The target was a FeoA-like domain protein from Methylophaga, a member of a family associated with ferrous iron transport. Its site was a face of beta strands, bordered by loops and a short helical stretch.

Target sequence: MTDSSLACTLWQLQEGKSAFILATNKDINPILDARIQDLGLGIGEQIRCLCKGPFNGTIVIQVGDCIYSLDPSLAKQIQVIALG

Starting nanobody: QVQLVESGGGLVQAGGSLRLSCAASGYTSSIYIYGWFRQAPGKEREGVAAMNIGRDIPLYADSVKGRFTISRDKGKNTVYLQMDSLKPEDTATYYCAAATADVYGFSFTHWGQGTQVTVSS

A model of the two together, with the target as the first chain:
């Protein structure tokens, strides 16, 4: 794993793993950025992948006491650090 | 600008312990996550442990869980890696890293120079 690949997207987070949010891609879509902010997915927040939805549908995550179901278009825009 | 300086590396026999320290200076209020990484010669750098700031919640790589402990001195901008039950495969250069409040947020953006840990069999 190289320096640029030590992070992955939230979409790539495996079930049962926790990660810290490193960054969001704010340059591509302000609607997605607004959704990220509305969900409390700020830099430094801890998240846990609870499961993956069927048919390439969603990733289900826990952020604090909240559980969200995110589609790939949002989850691929969030960079996280998850250790092995 | 954030600067990170590691210390505490050395040579130790298998089964031994070392404690690494990482002193942070500069704009340390911008740091969101500290991390420890390691790289053996000819191998890719890998994450070992990380800790978010504020909650001090640790994450560990599976290969070090139960043996390594990341901790932080909140008053001194210093993060530690306690490494117990060391194995020869833990031999590597260990790097302290910091993720800061950066819109561009790739991986960790600030890195120390590294400290060598060598575990003899």
């Amino acid at each position: 794993m190289t320096d640029s690949s030590l992070a992955c997207t939230l979409w790539q987070l495996q079930e049962g793993k926790s990660a810290f949010i490193l960054a969001t891609n704010k340059d591509i879509n302000p609607i997605l950025d607004a959704r990220i902010q509305d969900l409390g997915l700020g830099i430094g927040e801890q998240i846990r992948c609870l499961c993956k939805g069927p048919f390439n549908g969603t990733i289900v995550i826990q952020v604090g006491d909240c559980i969200y179901s995110l589609d790939p278009s949002l989850a691929k825009q969030i960079q996280v650090i998850a250790l092995g | 600008q954030v600067q990170l300086v590691e210390s505490g590396g050395g040579l130790v026999q298998a089964g031994g312990s070392l404690r690494l320290s990482c002193a942070a200076s500069g704009y340390t209020s911008s740091i969101y996550i500290y991390g420890w990484f390691r790289q053996a010669p000819g191998k890719e750098r890998e994450g070992v442990a990380a800790m978010n700031i504020g909650r001090d919640i640790p994450l560990y790589a599976d290969s070090v869980k139960g043996r390594f402990t990341i901790s932080r001195d909140k008053g001194k901008n210093t993060v530690y890696l306690q490494m117990d039950s060391l194995k020869p495969e833990d031999t590597a250069t260990y790097y302290c890293a910091a993720a800061t409040a950066d819109v561009y947020g790739f991986s960790f953006t600030h890195w120390g120079q590294g400290t060598q840990v060598t575990v003899s069999s």

Nothing was measured in a lab: all structures and outcomes were computed. Numbering ran sequentially along each chain, without an antibody scheme. Each variant was built on the current lead, initially this nanobody.

## Variant 1

We began with tyrosine 32 to serine, asparagine 52 to tyrosine, leucine 59 to proline and tyrosine 104 to asparagine. On the target, the originals had touched Ile43, Phe20, the Ser18–Phe20 strand plus Leu83, and, faintly, Ala23, respectively. The set was predicted to weaken binding. No reliable pose emerged, though proline may have distorted the binder's strand.

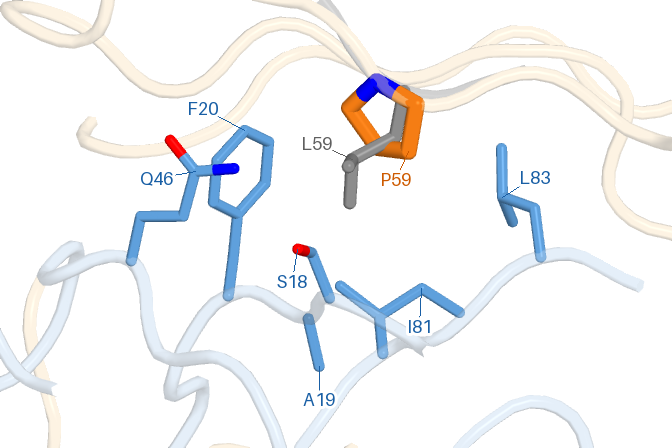
Leucine 59 to proline, overlaid on the earlier pose near target Ser18, Phe20 and Leu83 (old side chain gray, new orange, target blue). The close-ups each come from a single predicted structure, whose polar contacts are dashed; some don't hold up in repeat predictions, and the text doesn't count them.

## Variant 2

Next came tyrosine 32 to leucine and isoleucine 33 to aspartate, where CDR1 had rested against target Ile43 and Phe20. Predicted binding weakened. The pose was uncertain, but burying a charge beside a phenyl ring would plausibly be costly.

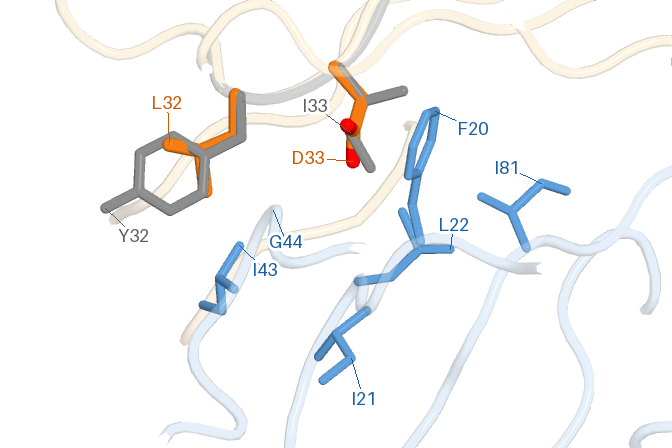
Tyrosine 32 to leucine and isoleucine 33 to aspartate, overlaid on the earlier pose near target Phe20 and Ile43.

## Variant 3

Aspartate 56 to glycine accompanied phenylalanine 106 to tyrosine. The aspartate had lacked a steady partner, while the phenylalanine had grazed target Ala7, Leu22, Ala23 and Gln79. The pair was predicted to strengthen binding greatly, and this became the current lead.

Binder Tyr106 now packed against target Gln79. Two hydrogen bonds appeared elsewhere: from binder Tyr32 to the backbone of target Leu22, which it also packed against, and from the backbone of binder Ile57 to target Gln46. Glycine's flexibility may have let CDR2 settle closer, although neither substitution was tested alone.

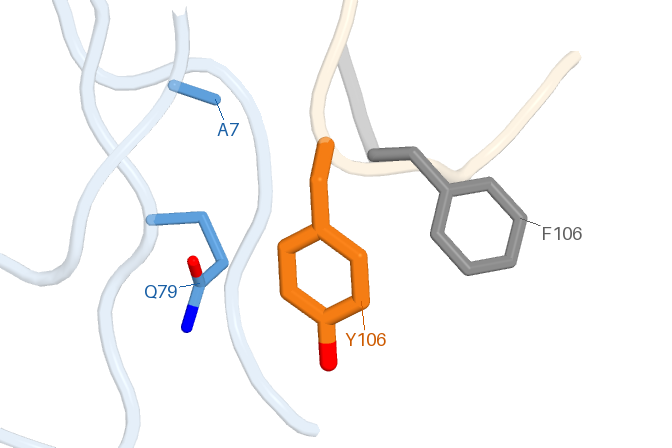
Phenylalanine 106 to tyrosine, with target Ala7 and Gln79.

## Variant 4

Tyrosine 32 to phenylalanine removed the hydroxyl bonded to target Leu22, from a ring lying against that residue, Ile43 and Gly44. This was predicted to weaken binding. The ring kept its packing, so the missing hydrogen bond was the likely cause, though binder Tyr106 also lost its packing against target Gln79.

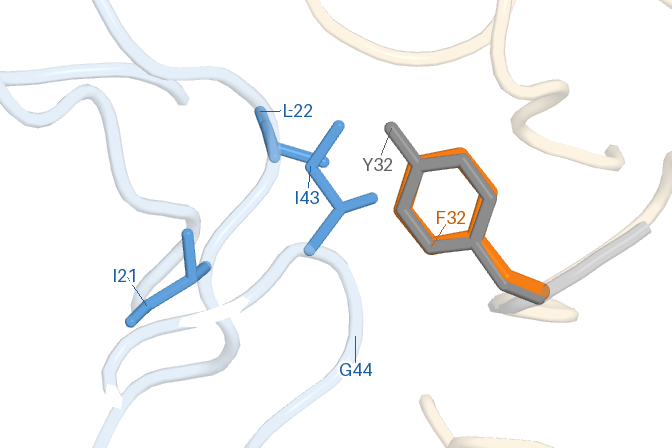
Tyrosine 32 to phenylalanine, with target Leu22, Ile43 and Gly44.

## Variant 5

This combined tyrosine 32 to leucine, asparagine 52 to isoleucine, isoleucine 57 to threonine and alanine 101 to tyrosine. The first three had hydrogen-bonded to target Leu22, Gly44 and Gln46, respectively, and the alanine had brushed Ile43. Modelled binding weakened sharply, with no dependable pose. Losing two side chains that bonded to the target's backbone probably contributed.

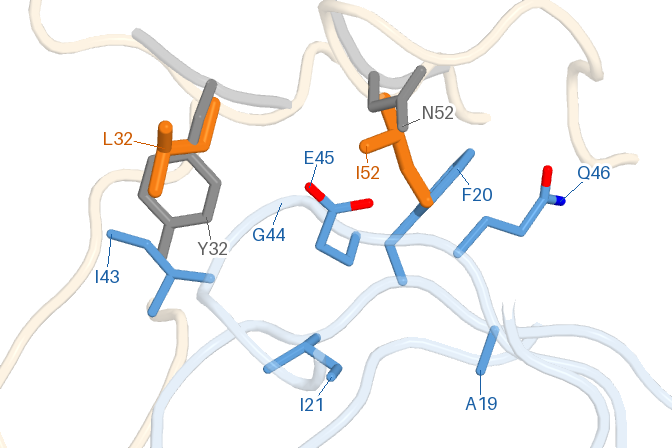
Asparagine 52 to isoleucine and tyrosine 32 to leucine, overlaid on the earlier pose near target Phe20, Ile43 and Gly44.

## Variant 6

Then came asparagine 52 to leucine, isoleucine 57 to tyrosine, tyrosine 104 to histidine and glycine 105 to arginine. Their target partners had been Phe20 and Gly44, Gln46, Lys26 and, marginally, Ala23. Together they were predicted to weaken binding greatly. The pose was unresolved, but leucine, though close to asparagine in size, could not have replaced its side-chain hydrogen bond.

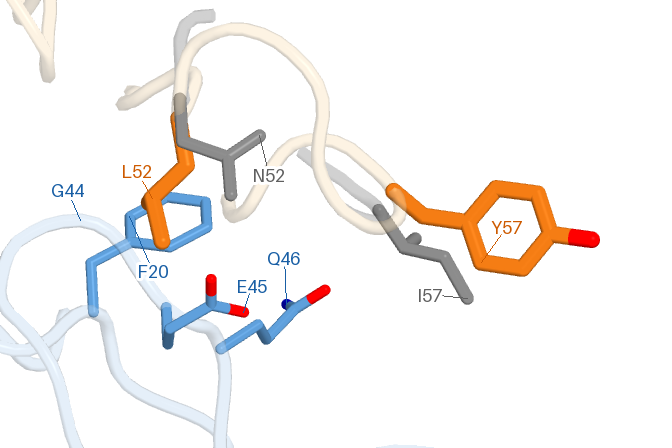
Asparagine 52 to leucine and isoleucine 57 to tyrosine, overlaid on the earlier pose near target Phe20, Gly44 and Gln46.

## Variant 7

Serine 107 to threonine added a methyl group to a CDR3 residue that had skimmed target Thr2, Asp3, Ser4 and Leu22. It was predicted to strengthen binding and was carried forward.

The threonine hydrogen-bonded to target Asp3 through both backbone and side chain, and packed against Ala7 and Leu22. Binder Tyr104 gained target Thr24, Asn25 and Gln79, while binder Tyr106 gave up its Gln79 packing. The methyl probably supplied nonpolar contact while leaving the hydroxyl available.

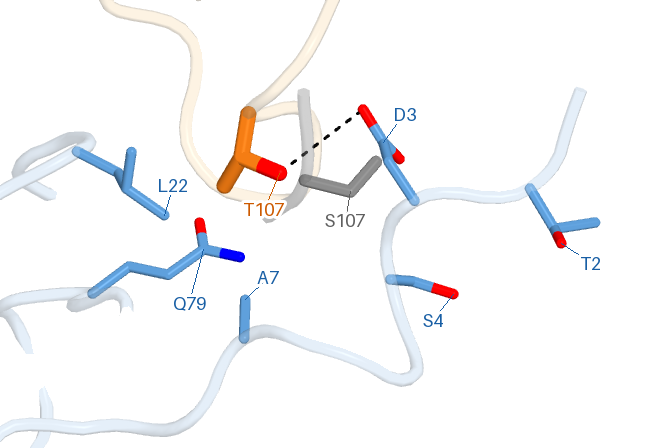
Serine 107 to threonine, with target Asp3, Ala7 and Leu22.

## Variant 8

Glycine 56 to leucine put a side chain where there had been only glancing contact with target Phe20 and Gln46. Predicted binding weakened severely. The leucine packed against both and Glu45, but binder Ile33 lost target Gly44. The loop may have needed glycine's small size or flexibility more than extra contact.

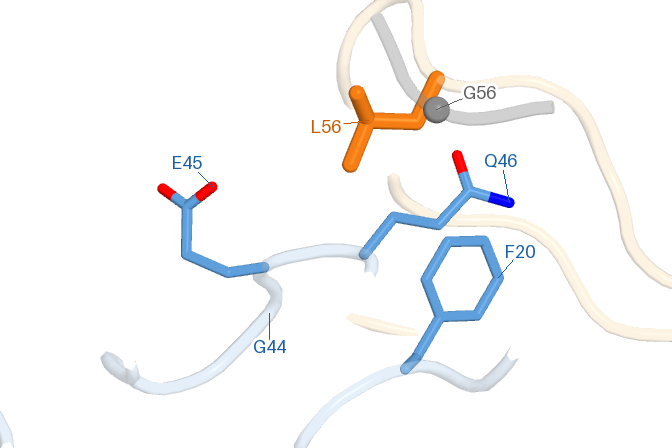
Glycine 56 to leucine, with target Phe20, Glu45 and Gln46.

## Variant 9

Tyrosine 32 to phenylalanine returned, alongside arginine 55 to serine, proline 58 to lysine and threonine 109 to tyrosine. The old tyrosine had bonded to target Leu22, the proline had grazed Phe20, and the others had no steady contact. The combination was predicted to strengthen binding and became the current lead.

The pose shifted, with binder Tyr109 covering target Thr2, Leu6 and Leu22. In the framework, Phe37 reached target Ile81, and Gly47 formed backbone hydrogen bonds with target Ala82 and Gly84. Binder Thr107 now bonded to the target's Leu22 backbone, perhaps compensating for the lost hydroxyl. These gains apparently outweighed losing the bond to target Gln46 and some packing at Gly44 and Leu83, but no single substitution could be credited.

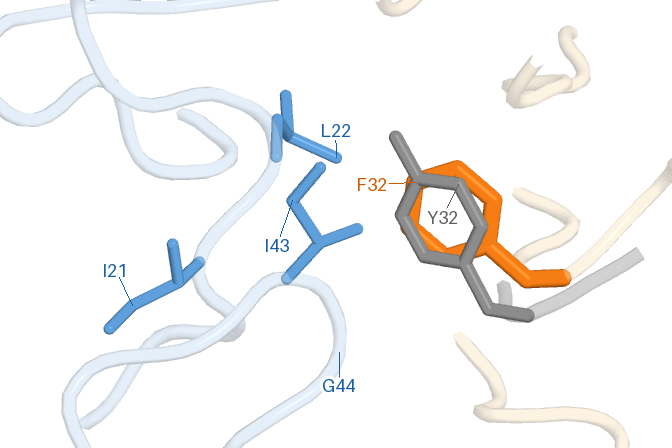
Tyrosine 32 to phenylalanine, with target Ile21, Leu22, Ile43 and Gly44.

## Variant 10

Isoleucine 57 to leucine rearranged a side chain resting on target Phe20. Predicted binding hardly changed, so the current lead stayed. Leucine kept that contact and added target Gln46, suggesting that either shape fitted.

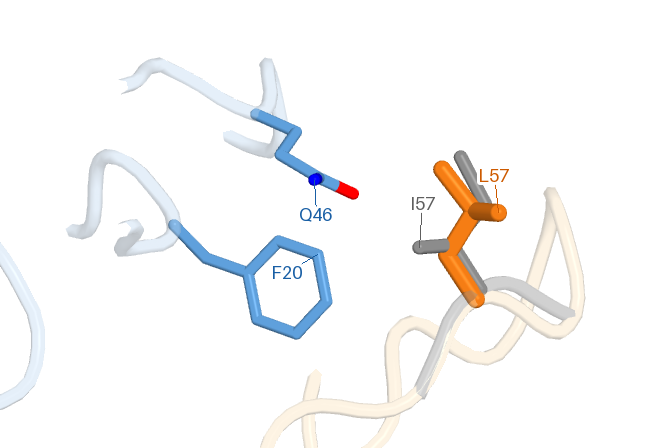
Isoleucine 57 to leucine, with target Phe20 and Gln46.

## Variant 11

Isoleucine 53 to valine shortened a residue with no steady target partner. Binding was predicted to stay about level, and the substitution was not kept. Valine also lacked steady contact, which probably explained the indifference.

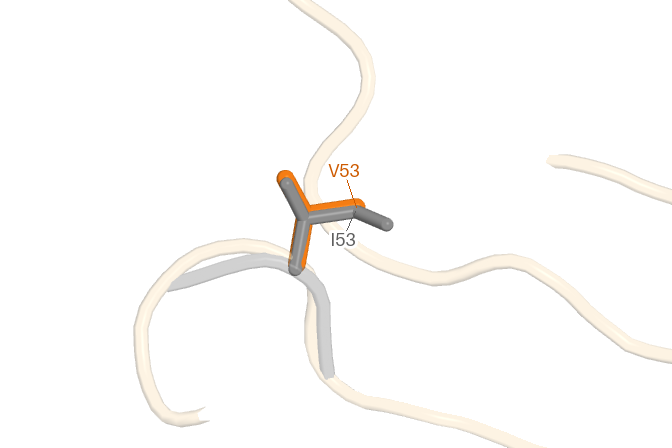
Isoleucine 53 to valine, with no target residue near enough to draw.

## Variant 12

Here we had phenylalanine 32 to isoleucine, lysine 58 to leucine, alanine 99 to valine and glycine 105 to arginine. The ring had covered target Leu22, Ile43 and Gly44, while the others had made only light contacts. Computed binding was essentially unchanged, and the current lead remained.

Isoleucine merely brushed target Ile43, and leucine found no partner. However, binder Val99 packed against target Leu6 and Leu22, and Arg105 formed a salt bridge with target Asp33. Gains and losses may have cancelled.

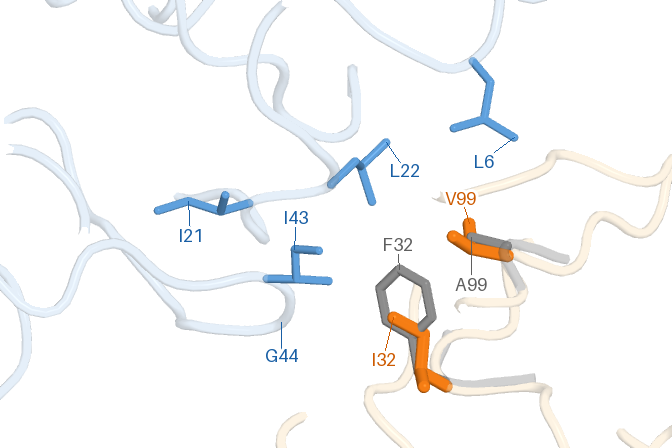
Phenylalanine 32 to isoleucine and alanine 99 to valine, with target Leu6, Leu22 and Ile43.

## Variant 13

This joined asparagine 52 to histidine, isoleucine 57 to proline, leucine 59 to phenylalanine and tyrosine 106 to lysine. The first three had surrounded target Phe20, and the last had grazed Lys26 and Asp27. The prediction was for greatly weakened binding. No pose was trustworthy, possibly because three neighbours of one ring were reshaped at once.

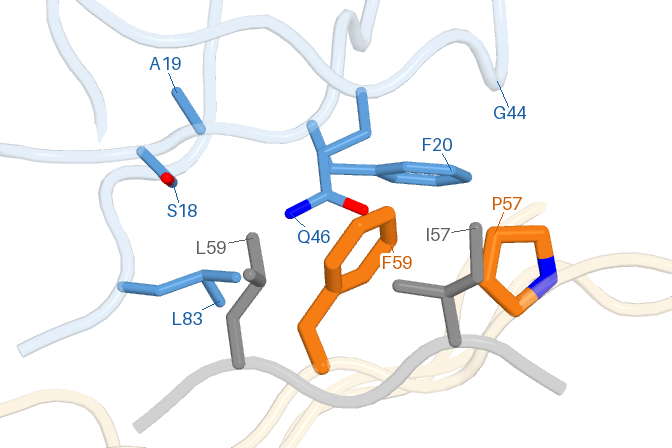
Leucine 59 to phenylalanine and isoleucine 57 to proline, with target Ser18, Phe20 and Gln46.

## Variant 14

Asparagine 52 to leucine, isoleucine 57 to threonine and lysine 58 to phenylalanine altered residues beside target Phe20, while threonine 107 to phenylalanine replaced a partner of target Leu22. Modelled binding weakened steeply. The placement was uncertain, but the side chains bonding to the target's backbone at Gly44 and Leu22 were both gone, a likely cost.

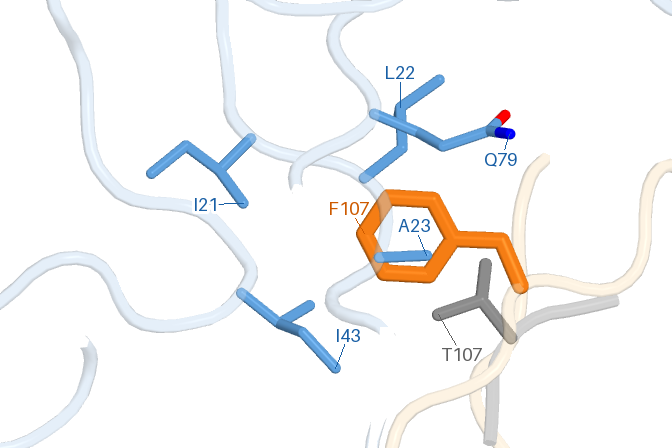
Threonine 107 to phenylalanine, overlaid on the earlier pose near target Leu22 and Ala23.

## Variant 15

Serine 55 to aspartate came with isoleucine 57 to threonine, threonine 107 to serine and tyrosine 109 to alanine. The first had no steady partner; the others had touched target Phe20, Leu22, and the Thr2, Leu6 and Leu22 patch. These were predicted to weaken binding greatly. No convincing pose remained, perhaps because so much nonpolar surface had been trimmed.

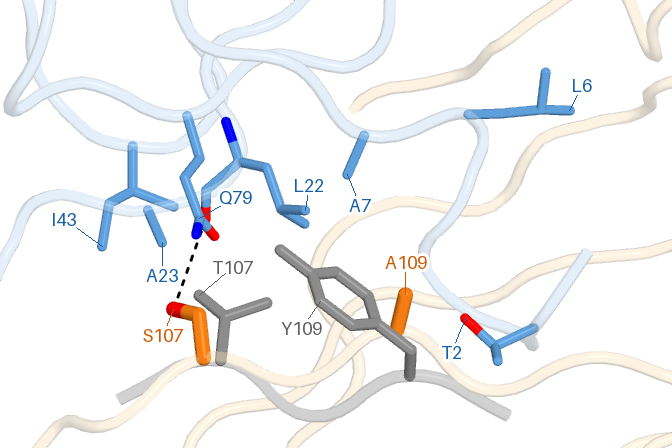
Tyrosine 109 to alanine and threonine 107 to serine, with target Thr2, Leu6 and Leu22.

## Variant 16

This combined phenylalanine 32 to isoleucine, isoleucine 33 to valine, leucine 59 to isoleucine and glycine 105 to proline. On the target, the ring had covered Leu22, Ile43 and Gly44, the next two had shared Phe20, and the glycine had skimmed Lys26 and Ile43. Predicted binding weakened greatly.

In a shifted pose, binder Ile32 retained only target Leu22. Despite added packing elsewhere, the hydrogen bonds from binder Gly47 to target Ala82 and binder Thr107 to target Leu22 disappeared, which may have mattered more.

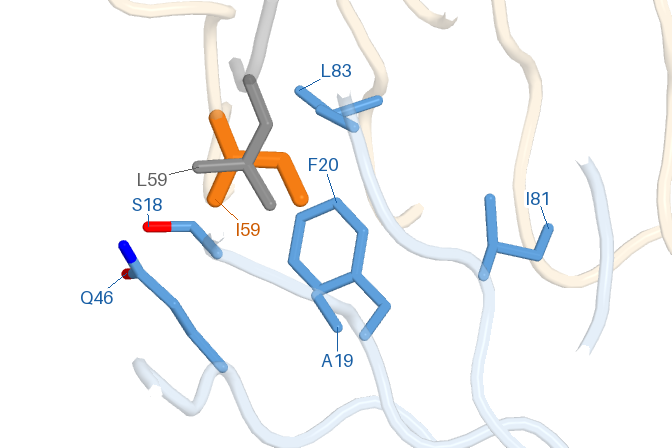
Leucine 59 to isoleucine, with target Ser18, Phe20, Gln46 and Leu83.

## The overall picture

Variant 9 finished as the best design, predicted to bind far more strongly than the start. It carried Phe32, Ser55, Gly56, Lys58, Tyr106, Thr107 and Tyr109.

Final sequence: QVQLVESGGGLVQAGGSLRLSCAASGYTSSIFIYGWFRQAPGKEREGVAAMNIGSGIKLYADSVKGRFTISRDKGKNTVYLQMDSLKPEDTATYYCAAATADVYGYTFYHWGQGTQVTVSS

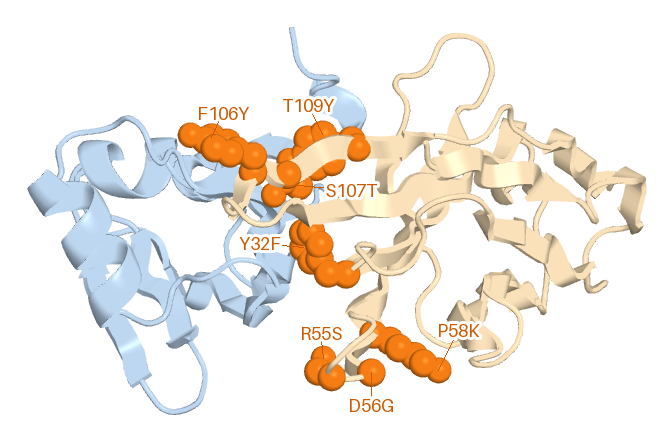
The final complex, with the target pale blue, the binder pale orange and side chains differing from the start as orange spheres.

So what did this target want? The predictions favored nonpolar cover over two patches, secured by hydrogen bonds to exposed backbone. Around target Phe20, that meant aliphatic side chains at binder positions 33, 50, 57 and 59, glycine at 56, and Asn52 bonding to target Gly44. Around target Leu6, Leu22 and Ile43, it meant aromatic rings at binder positions 32 and 109, and threonine at 107. The framework contributed too, through Phe37, Trp111, the Gly47 backbone and a salt bridge from Asp62 to target Lys17.

The predictions argued against bulk at binder position 56, and against removing a bond to the target's backbone without compensation. Less certainly, since these substitutions came in groups, they also disfavored replacing Asn52, putting charge or proline among the side chains covering target Phe20, and shrinking binder Tyr109.